The target is a bacterial bifunctional deaminase-reductase C-terminal domain-containing protein from Bacteroidota.

Target sequence: MAERKLILYVSMSLDGYLATEDDDLSWLDIVERDGEDYGYARVMDGVDTYLVGRRTYEKVLDMVGHLPQAEKMECYVITRQELLPEKNIIFYNDDIEHLIQELKGEEGKNIICDGGAEIVQLLMRHGLIDEYIISIIPTLLGNGKRLFKGEVMPQDVALIDTTTFESGLVQLHYIKVEGAL

Starting minibinder: SIEEEIRRVYEAAREKESPEDTVKTLLKRFRGRASEIRAFLKRNDPELFRVLKRMELYMALQGIFFR

Folding the sequences together gives this model.
């Protein structure tokens, strides 16, 4: 059984932003192509656990009315609030490093995280992300919410794949280099 | 049938809610049935089908997918 991996799967503008300051996502429209999911379904076939920050969770609720991943897998919403669990949703308000280490020590498929930026920074501060699948959107936002915030543990990554799409989206797949630090 | 239930909720919501809110209502009411909702909207309401596709794009690129 392969060791469970924590996968960051997310998009950013060419200049490094995941969203505008007001969380508008319409800048993603330039890469809309009929029938194209940019490999998401295949990545999800290898995953049984979803990790998300509270703000992103709330955005999904506002957009969709529920958390779709909870219909298919266990979901951890990282929050400081003590909330009652829901079907397949655990509101986790404790040490995220402990949570991830526990999950990686269990039998199962991989763990996926899509952000937001605060959770990404937290995971990177502890060196917890094993794989980075980053979709670069062919636009310069100029400002907004950065995907990668400073003050994280430095680490090298190794490129294992690059996919270019007709839309101009470039998807990068990096893995963490063990022992590089 | 699930299609008949989808149609009834759709017809009630479409008259009273925005396109985005109508798609949200369908997705919330029929959790786990995104493929049936997609097929229904593709056949019956191209405007809402376009709204759904845009929501799916945003979620796929933000790591959220409900196919």
């Amino acid at each position: 059984m392969a060791e469970r991996k924590l996968i960051l799967y997310v998009s950013m503008s060419l200049d490094g932003y995941l969203a505008t300051e007001d969380d508008d996502l319409s800048w993603l429209d330039i890469v809309e192509r009929d029938g194209e999911d940019y490999g998401y379904a295949r990545v999800m076939d290898g995953v049984d656990t979803y990790l998300v920050g509270r703000r992103t969770y709330e955005k999904v609720l506002d957009m969709v009315g529920h958390l779709p991943q909870a219909e298919k897998m266990e979901c951890y919403v990282i929050t400081r609030q003590e909330l009652l669990p829901e079907k397949n949703i655990i509101f986790y308000n404790d040490d995220i490093e402990h949570l991830i280490q526990e999950l990686k020590g269990e039998e199962g498929k991989n763990i996926i995280c899509d952000g937001g930026a605060e959770i990404v920074q937290l995971l990177m501060r502890h060196g917890l992300i094993d794989e980075y699948i980053i979709s670069i959107i062919p636009t310069l936002l100029g400002n907004g919410k950065r995907l990668f915030k400073g003050e994280v543990m430095p680490q090298d990554v190794a490129l294992i794949d690059t996919t270019t799409f007709e839309s101009g989206l470039v998807q990068l797949h990096y893995i963490k280099v063990e022992g590089a630090l | 049938s699930i299609e008949e239930e989808i149609r009834r909720v759709y017809e009630a919501a479409r008259e009273k809610e925005s396109p985005e809110d109508t798609v949200k209502t369908l997705l919330k009411r029929f959790r786990g049935r995104a493929s049936e909702i997609r097929a229904f909207l593709k056949r019956n309401d191209p405007e809402l089908f376009r709204v759904l596709k845009r929501m799916e794009l945003y979620m796929a690129l933000q790591g959220i997918f409900f196919r």

All structures and binding outcomes here come from computation, not from experiment.

The first mutant changes the binder's methionine 59 to leucine and glutamine 62 to lysine, and is predicted to bind more weakly than its parent, the starting design. Both sit in helix 4, where Met59 rests on target Pro68 and Gln62 grazes target Tyr9, Val10 and Asp114. The mutant cannot be placed reliably on the target, so its contacts offer no explanation.

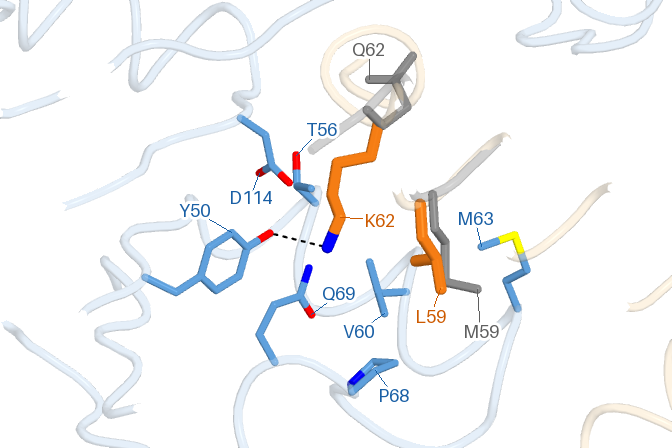
Glutamine 62 to lysine and methionine 59 to leucine, with old side chains gray, new ones orange, and target residues, including Pro68 and Asp114, blue. The close-ups each come from a single predicted structure, whose polar contacts are dashed; only those that persist from model to model count as bonds in the text.

Changing lysine 28 to tryptophan, methionine 59 to glutamine and leucine 61 to asparagine sends computed binding sharply down. In the parent, Lys28 of helix 2 touches target Gly65, while Leu61 lies against target Leu28 and Tyr38 and hydrogen-bonds through its backbone to target Ser11. Polar amides at 59 and 61 may suit their largely nonpolar partners poorly, though the mutant's pose is uncertain.

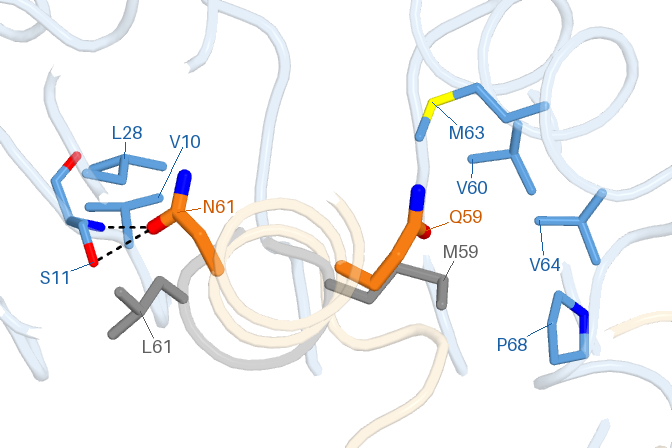
Leucine 61 to asparagine and methionine 59 to glutamine, with target Ser11, Leu28 and Pro68.

With methionine 59 to valine and phenylalanine 66 to isoleucine, the modelled interface deteriorates. Phe66, in the binder's tail, has no stable target contact to lose. Valine is shorter than methionine and less suited to a helix, so it might give up target Pro68, but there is no dependable pose to confirm this.

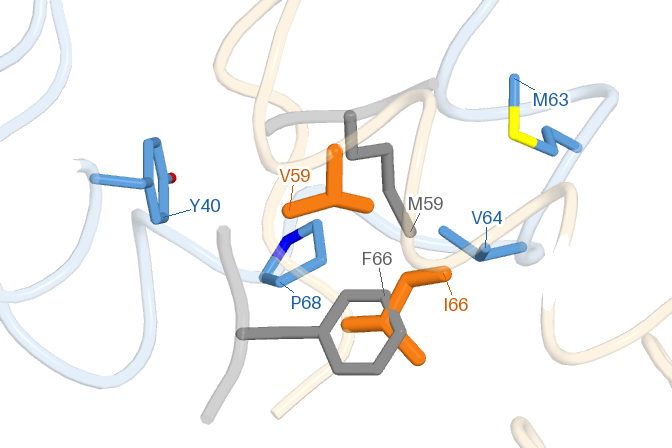
Phenylalanine 66 to isoleucine and methionine 59 to valine, with target Tyr40, Met63 and Pro68.

A mutant combining tyrosine 58 to alanine with leucine 61 to threonine is predicted to bind more weakly. The parent's Tyr58 covers target Leu25 and Leu28 and hydrogen-bonds to target Asp29. The new contacts are unresolved, but both replacements remove nonpolar bulk that plausibly holds helix 4 against target Leu28.

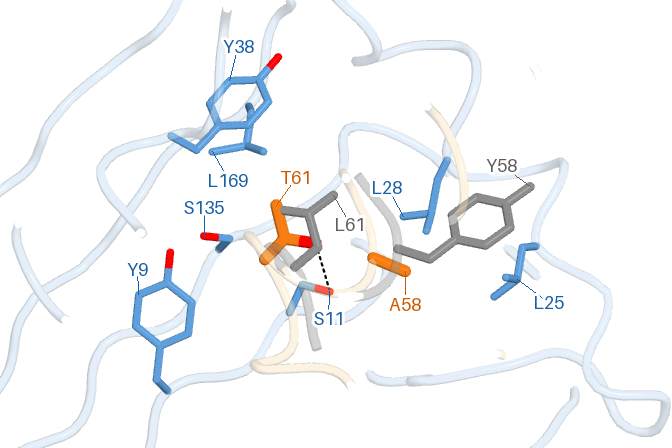
Leucine 61 to threonine and tyrosine 58 to alanine, with target Leu25, Leu28 and Tyr38.

Next come methionine 55 to isoleucine and tyrosine 58 to leucine, and computed binding goes down. The parent's Met55 touches target Met63, which a stiffer, branched isoleucine may reach less easily. Leucine keeps position 58 hydrophobic but has no hydroxyl for target Asp29. Either could matter, and the mutant's placement is unclear.

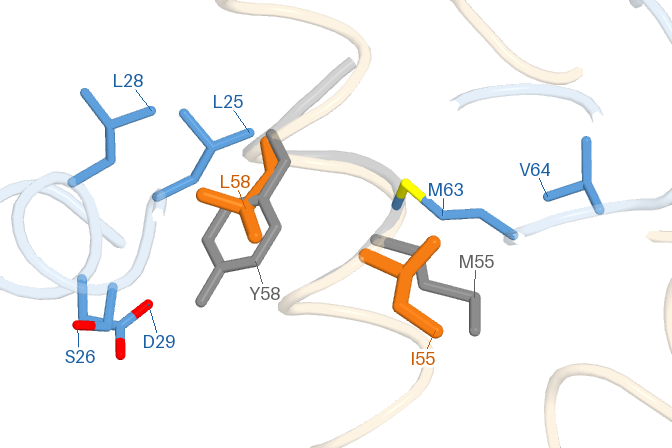
Tyrosine 58 to leucine and methionine 55 to isoleucine, with target Leu25, Asp29 and Met63.

When arginine 31 goes to histidine, arginine 54 to tyrosine and phenylalanine 65 to isoleucine, the modelled interface deteriorates badly. Binder Arg31, in a loop, meets target His66 and Glu71, Arg54 in helix 4 meets target Asp29, and Phe65 in the tail has no lasting partner. No trustworthy pose emerges, but removing positive charges beside acidic residues is a plausible cost.

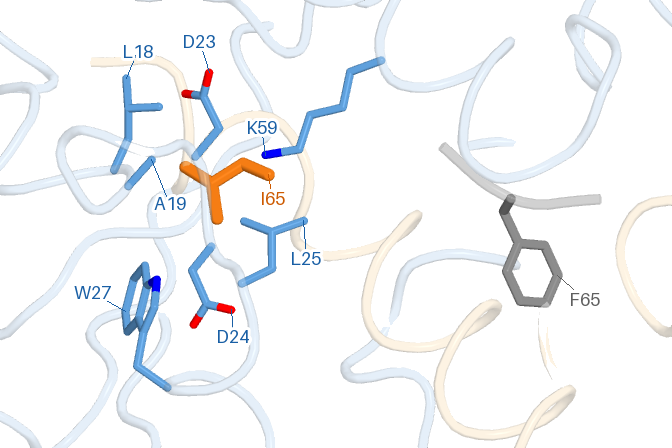
Phenylalanine 65 to isoleucine, overlaid on the parent's pose, with target Asp24, Leu25 and Trp27.

Pairing leucine 27 to alanine with leucine 57 to tyrosine gives much weaker predicted binding. The parent's Leu27 sits on target Val64, and its Leu57 on target Leu28 and Glu32. Alanine may leave a gap at the first site and tyrosine may crowd the second, although the modelled complex is too uncertain to tell.

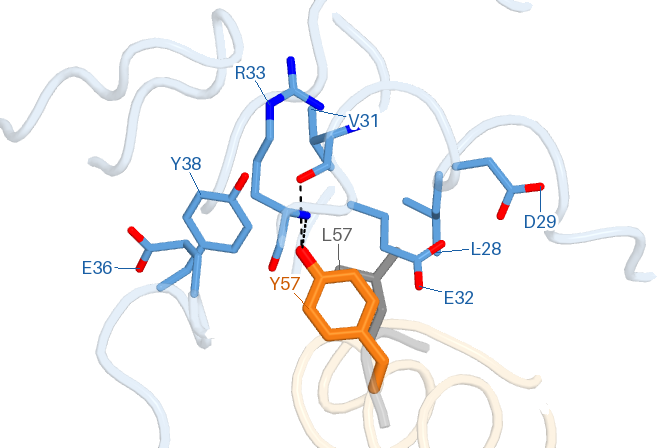
Leucine 57 to tyrosine, with target Leu28, Val31, Glu32 and Tyr38.

Still on the starting design, changing leucine 52 to phenylalanine and leucine 61 to phenylalanine sends computed binding far up, and this mutant becomes the parent. Position 52 in helix 4 has no persistent target contact before or after. Phe61 gives up leucine's backbone hydrogen bonds to target Ser11 and its contact with target Leu28, and settles against target Tyr9, Ser11, Tyr38 and Ser135.

The binder also shifts: its Lys24 now forms a salt bridge with target Asp62, and its Lys28 takes over the hydrogen bond to that residue's backbone. The broad ring probably fills the space over the target's strands better than leucine, though an indirect contribution from Phe52 cannot be excluded.

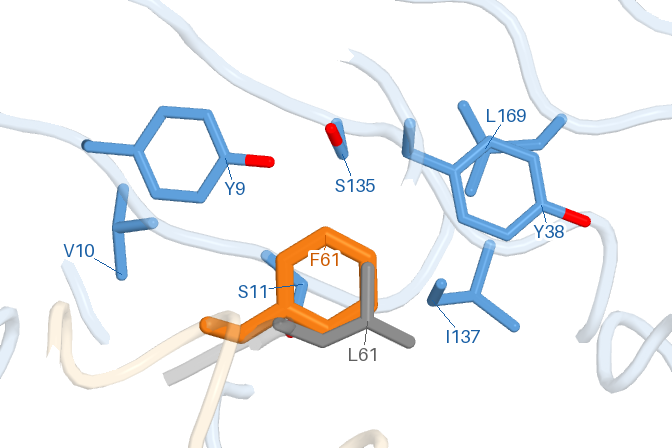
Leucine 61 to phenylalanine, with target Tyr9, Ser11, Tyr38 and Ser135.

The next mutant carries alanine 60 to leucine, glutamine 62 to lysine and phenylalanine 65 to glutamate. It is predicted to bind more tightly, and all three replacements are kept. Leu60 retains alanine's contact with target Tyr40 and reaches target Asp37. Lys62 preserves what glutamine has in the shifted pose, a backbone hydrogen bond to target Tyr50 and contact with target Thr56, and adds a salt bridge to target Asp114. Glu65 trades packing against target Met44, Gln69 and Lys72 for a salt bridge to that lysine.

Meanwhile, binder Phe61 leaves target Tyr9 and picks up target Leu28, Val31 and Leu169. The new charge pairs may well help, but no replacement is tested alone.

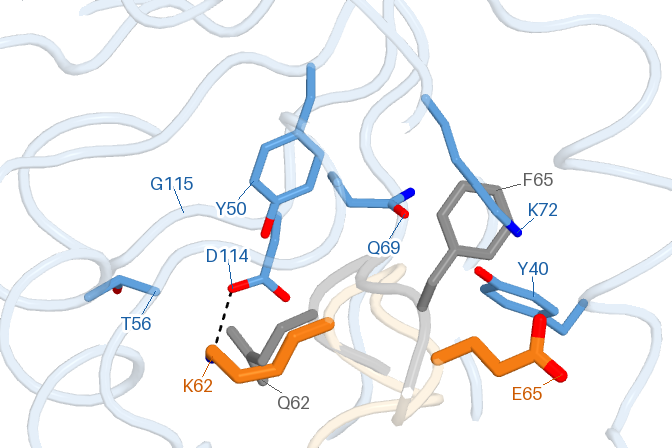
Phenylalanine 65 to glutamate and glutamine 62 to lysine, with target Tyr40, Tyr50, Lys72 and Asp114.

With asparagine 44 to histidine and methionine 59 to leucine, the modelled interface improves, making this the new parent. Position 44 in helix 3 has no regular target partner either way. Leu59 keeps methionine's contacts with target Val60 and Met63 but loses Val64. Binder Phe66 gains target Pro68, while binder Glu20 comes near the like-charged target Asp24. These mixed changes do not clearly explain the gain. Leu59 and Lys62, which together lower computed binding in the starting design, are now both present, suggesting that their value depends on the pose and the surrounding sequence.

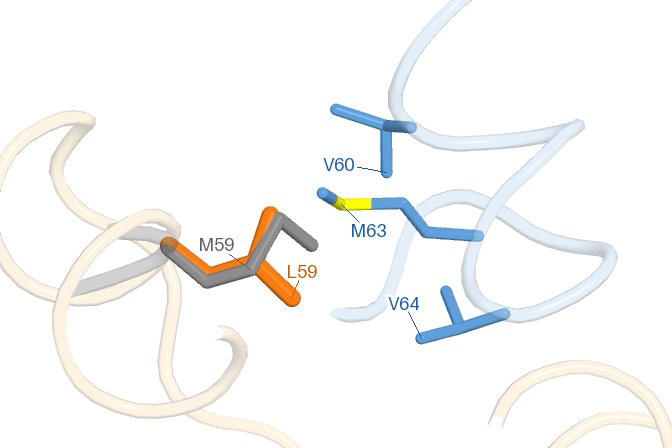
Methionine 59 to leucine, with target Val60, Met63 and Val64.

Changing arginine 14 to serine and arginine 31 to proline brings computed binding down. Neither residue at 14, in helix 1, engages the target consistently. The parent's Arg31 leans on target His66 and forms a salt bridge with target Glu71. Proline does neither, which is the likeliest cause, and it may also reshape the loop.

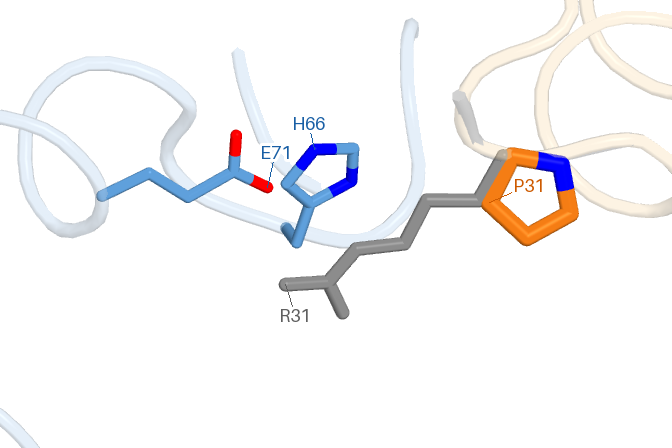
Arginine 31 to proline, with target His66 and Glu71.

A mutant with lysine 24 to glutamate and phenylalanine 61 to tyrosine is predicted to bind far more weakly. Glutamate puts a negative charge where binder Lys24 pairs with target Asp62. Tyrosine brings a hydroxyl to a site lined partly by target Leu28, Val31, Ile137 and Leu169, where it may lack room or a partner. Without a reliable pose, both explanations remain tentative.

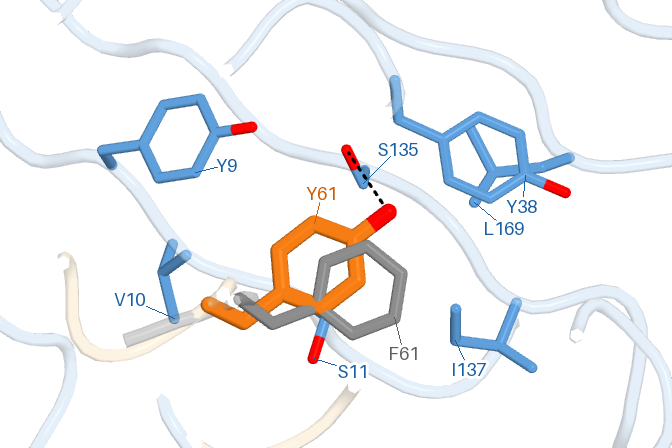
Phenylalanine 61 to tyrosine, with target Tyr38, Ser135, Ile137 and Leu169.

Together, leucine 57 to valine, lysine 62 to asparagine and glycine 63 to isoleucine make the modelled interface deteriorate severely. Val57 still touches target Leu28 and Glu32 but loses Val31 and Tyr38, and Asn62 forfeits the salt bridge to target Asp114. Ile63, just past helix 4, adds packing against target residues including Tyr9, Met44 and Ile112, and binder Arg38 gains salt bridges to target Glu32 and Asp34. These additions apparently do not compensate, and glycine's flexibility may itself matter at the helix end.

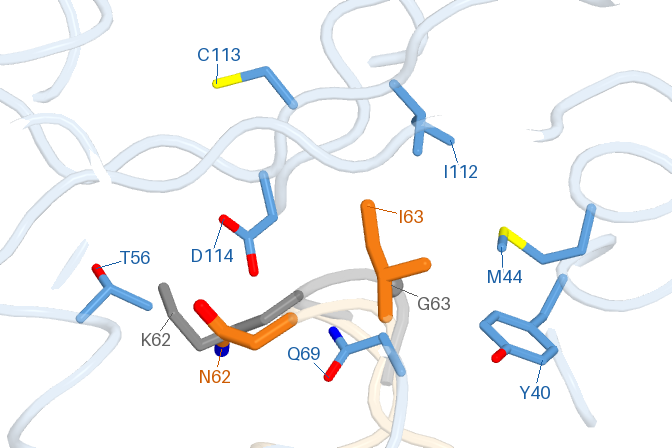
Glycine 63 to isoleucine and lysine 62 to asparagine, with target Met44, Ile112 and Asp114.

After tyrosine 58 to glutamine and leucine 60 to histidine, computed binding falls steeply. The parent's Tyr58 spans target Leu25, Leu28, Lys59 and Met63, of which glutamine keeps only Leu25. His60 maintains contact with target Asp37 and Tyr40 and adds hydrogen bonds to target Tyr9 and the Asp37 backbone. Lost aromatic packing seems the likelier cost, although burying a polar histidine could contribute.

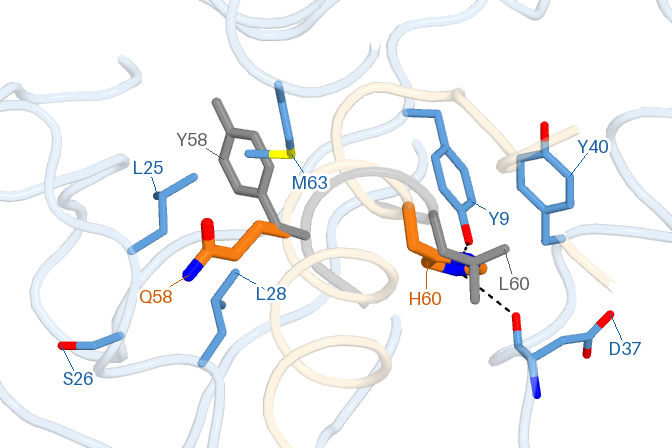
Leucine 60 to histidine and tyrosine 58 to glutamine, with target Tyr9, Leu25, Asp37 and Tyr40.

Combining lysine 28 to serine with tyrosine 58 to glutamine gives a mutant predicted to bind much more weakly. Ser28 loses lysine's hydrogen bond to the backbone of target Asp62 and only brushes target Val64, Gly65 and His66. The salt bridges made by binder Lys24 and Arg31 also disappear. Gln58 again holds only target Leu25, and two large losses sharing this replacement implicate the missing ring without isolating it.

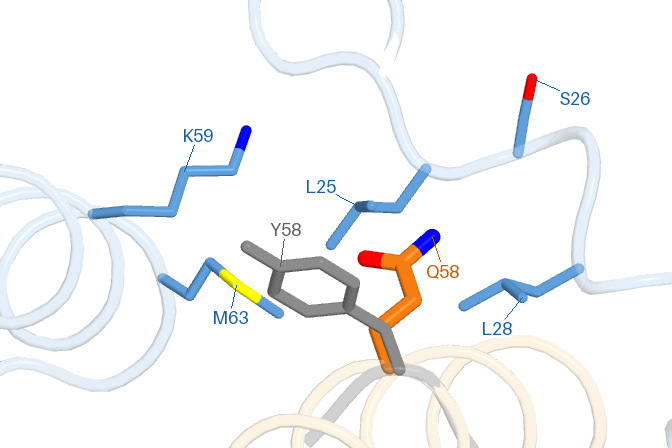
Tyrosine 58 to glutamine, with target Leu25, Leu28, Lys59 and Met63.

The best design is the standing parent, whose replacements are His44, Phe52, Leu59, Leu60, Phe61, Lys62 and Glu65. It is predicted to bind far more tightly than the starting design, and its interface is modelled with confidence.

Final sequence: SIEEEIRRVYEAAREKESPEDTVKTLLKRFRGRASEIRAFLKRHDPELFRVFKRMELYLLFKGIEFR

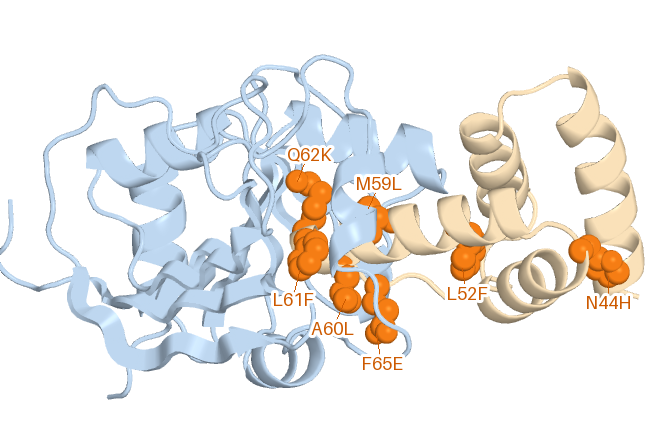
The whole final complex, with the target pale blue, the binder pale orange and side chains that differ from the start as orange spheres.

For this target, the predictions favor a hydrophobic helix 4 built around two rings: Phe61 against target Tyr38, Ile137 and Leu169, and Tyr58 across target Leu25, Leu28 and Met63. Leucines at binder positions 57, 59 and 60 extend that surface. Around it they favor complementary charges, with binder Lys24, Arg31, Lys62 and Glu65 facing target Asp62, Glu71, Asp114 and Lys72 respectively, and a long hydrogen-bond donor at binder position 28.

Every mutant combines replacements, so the warnings for single positions are inferences. The predictions argue against small or non-aromatic residues at 58, polar groups at 61, a shorter or bulkier side chain at 57, an acid at 24, loss of the arginine at 31 and, less certainly, bulk at 63.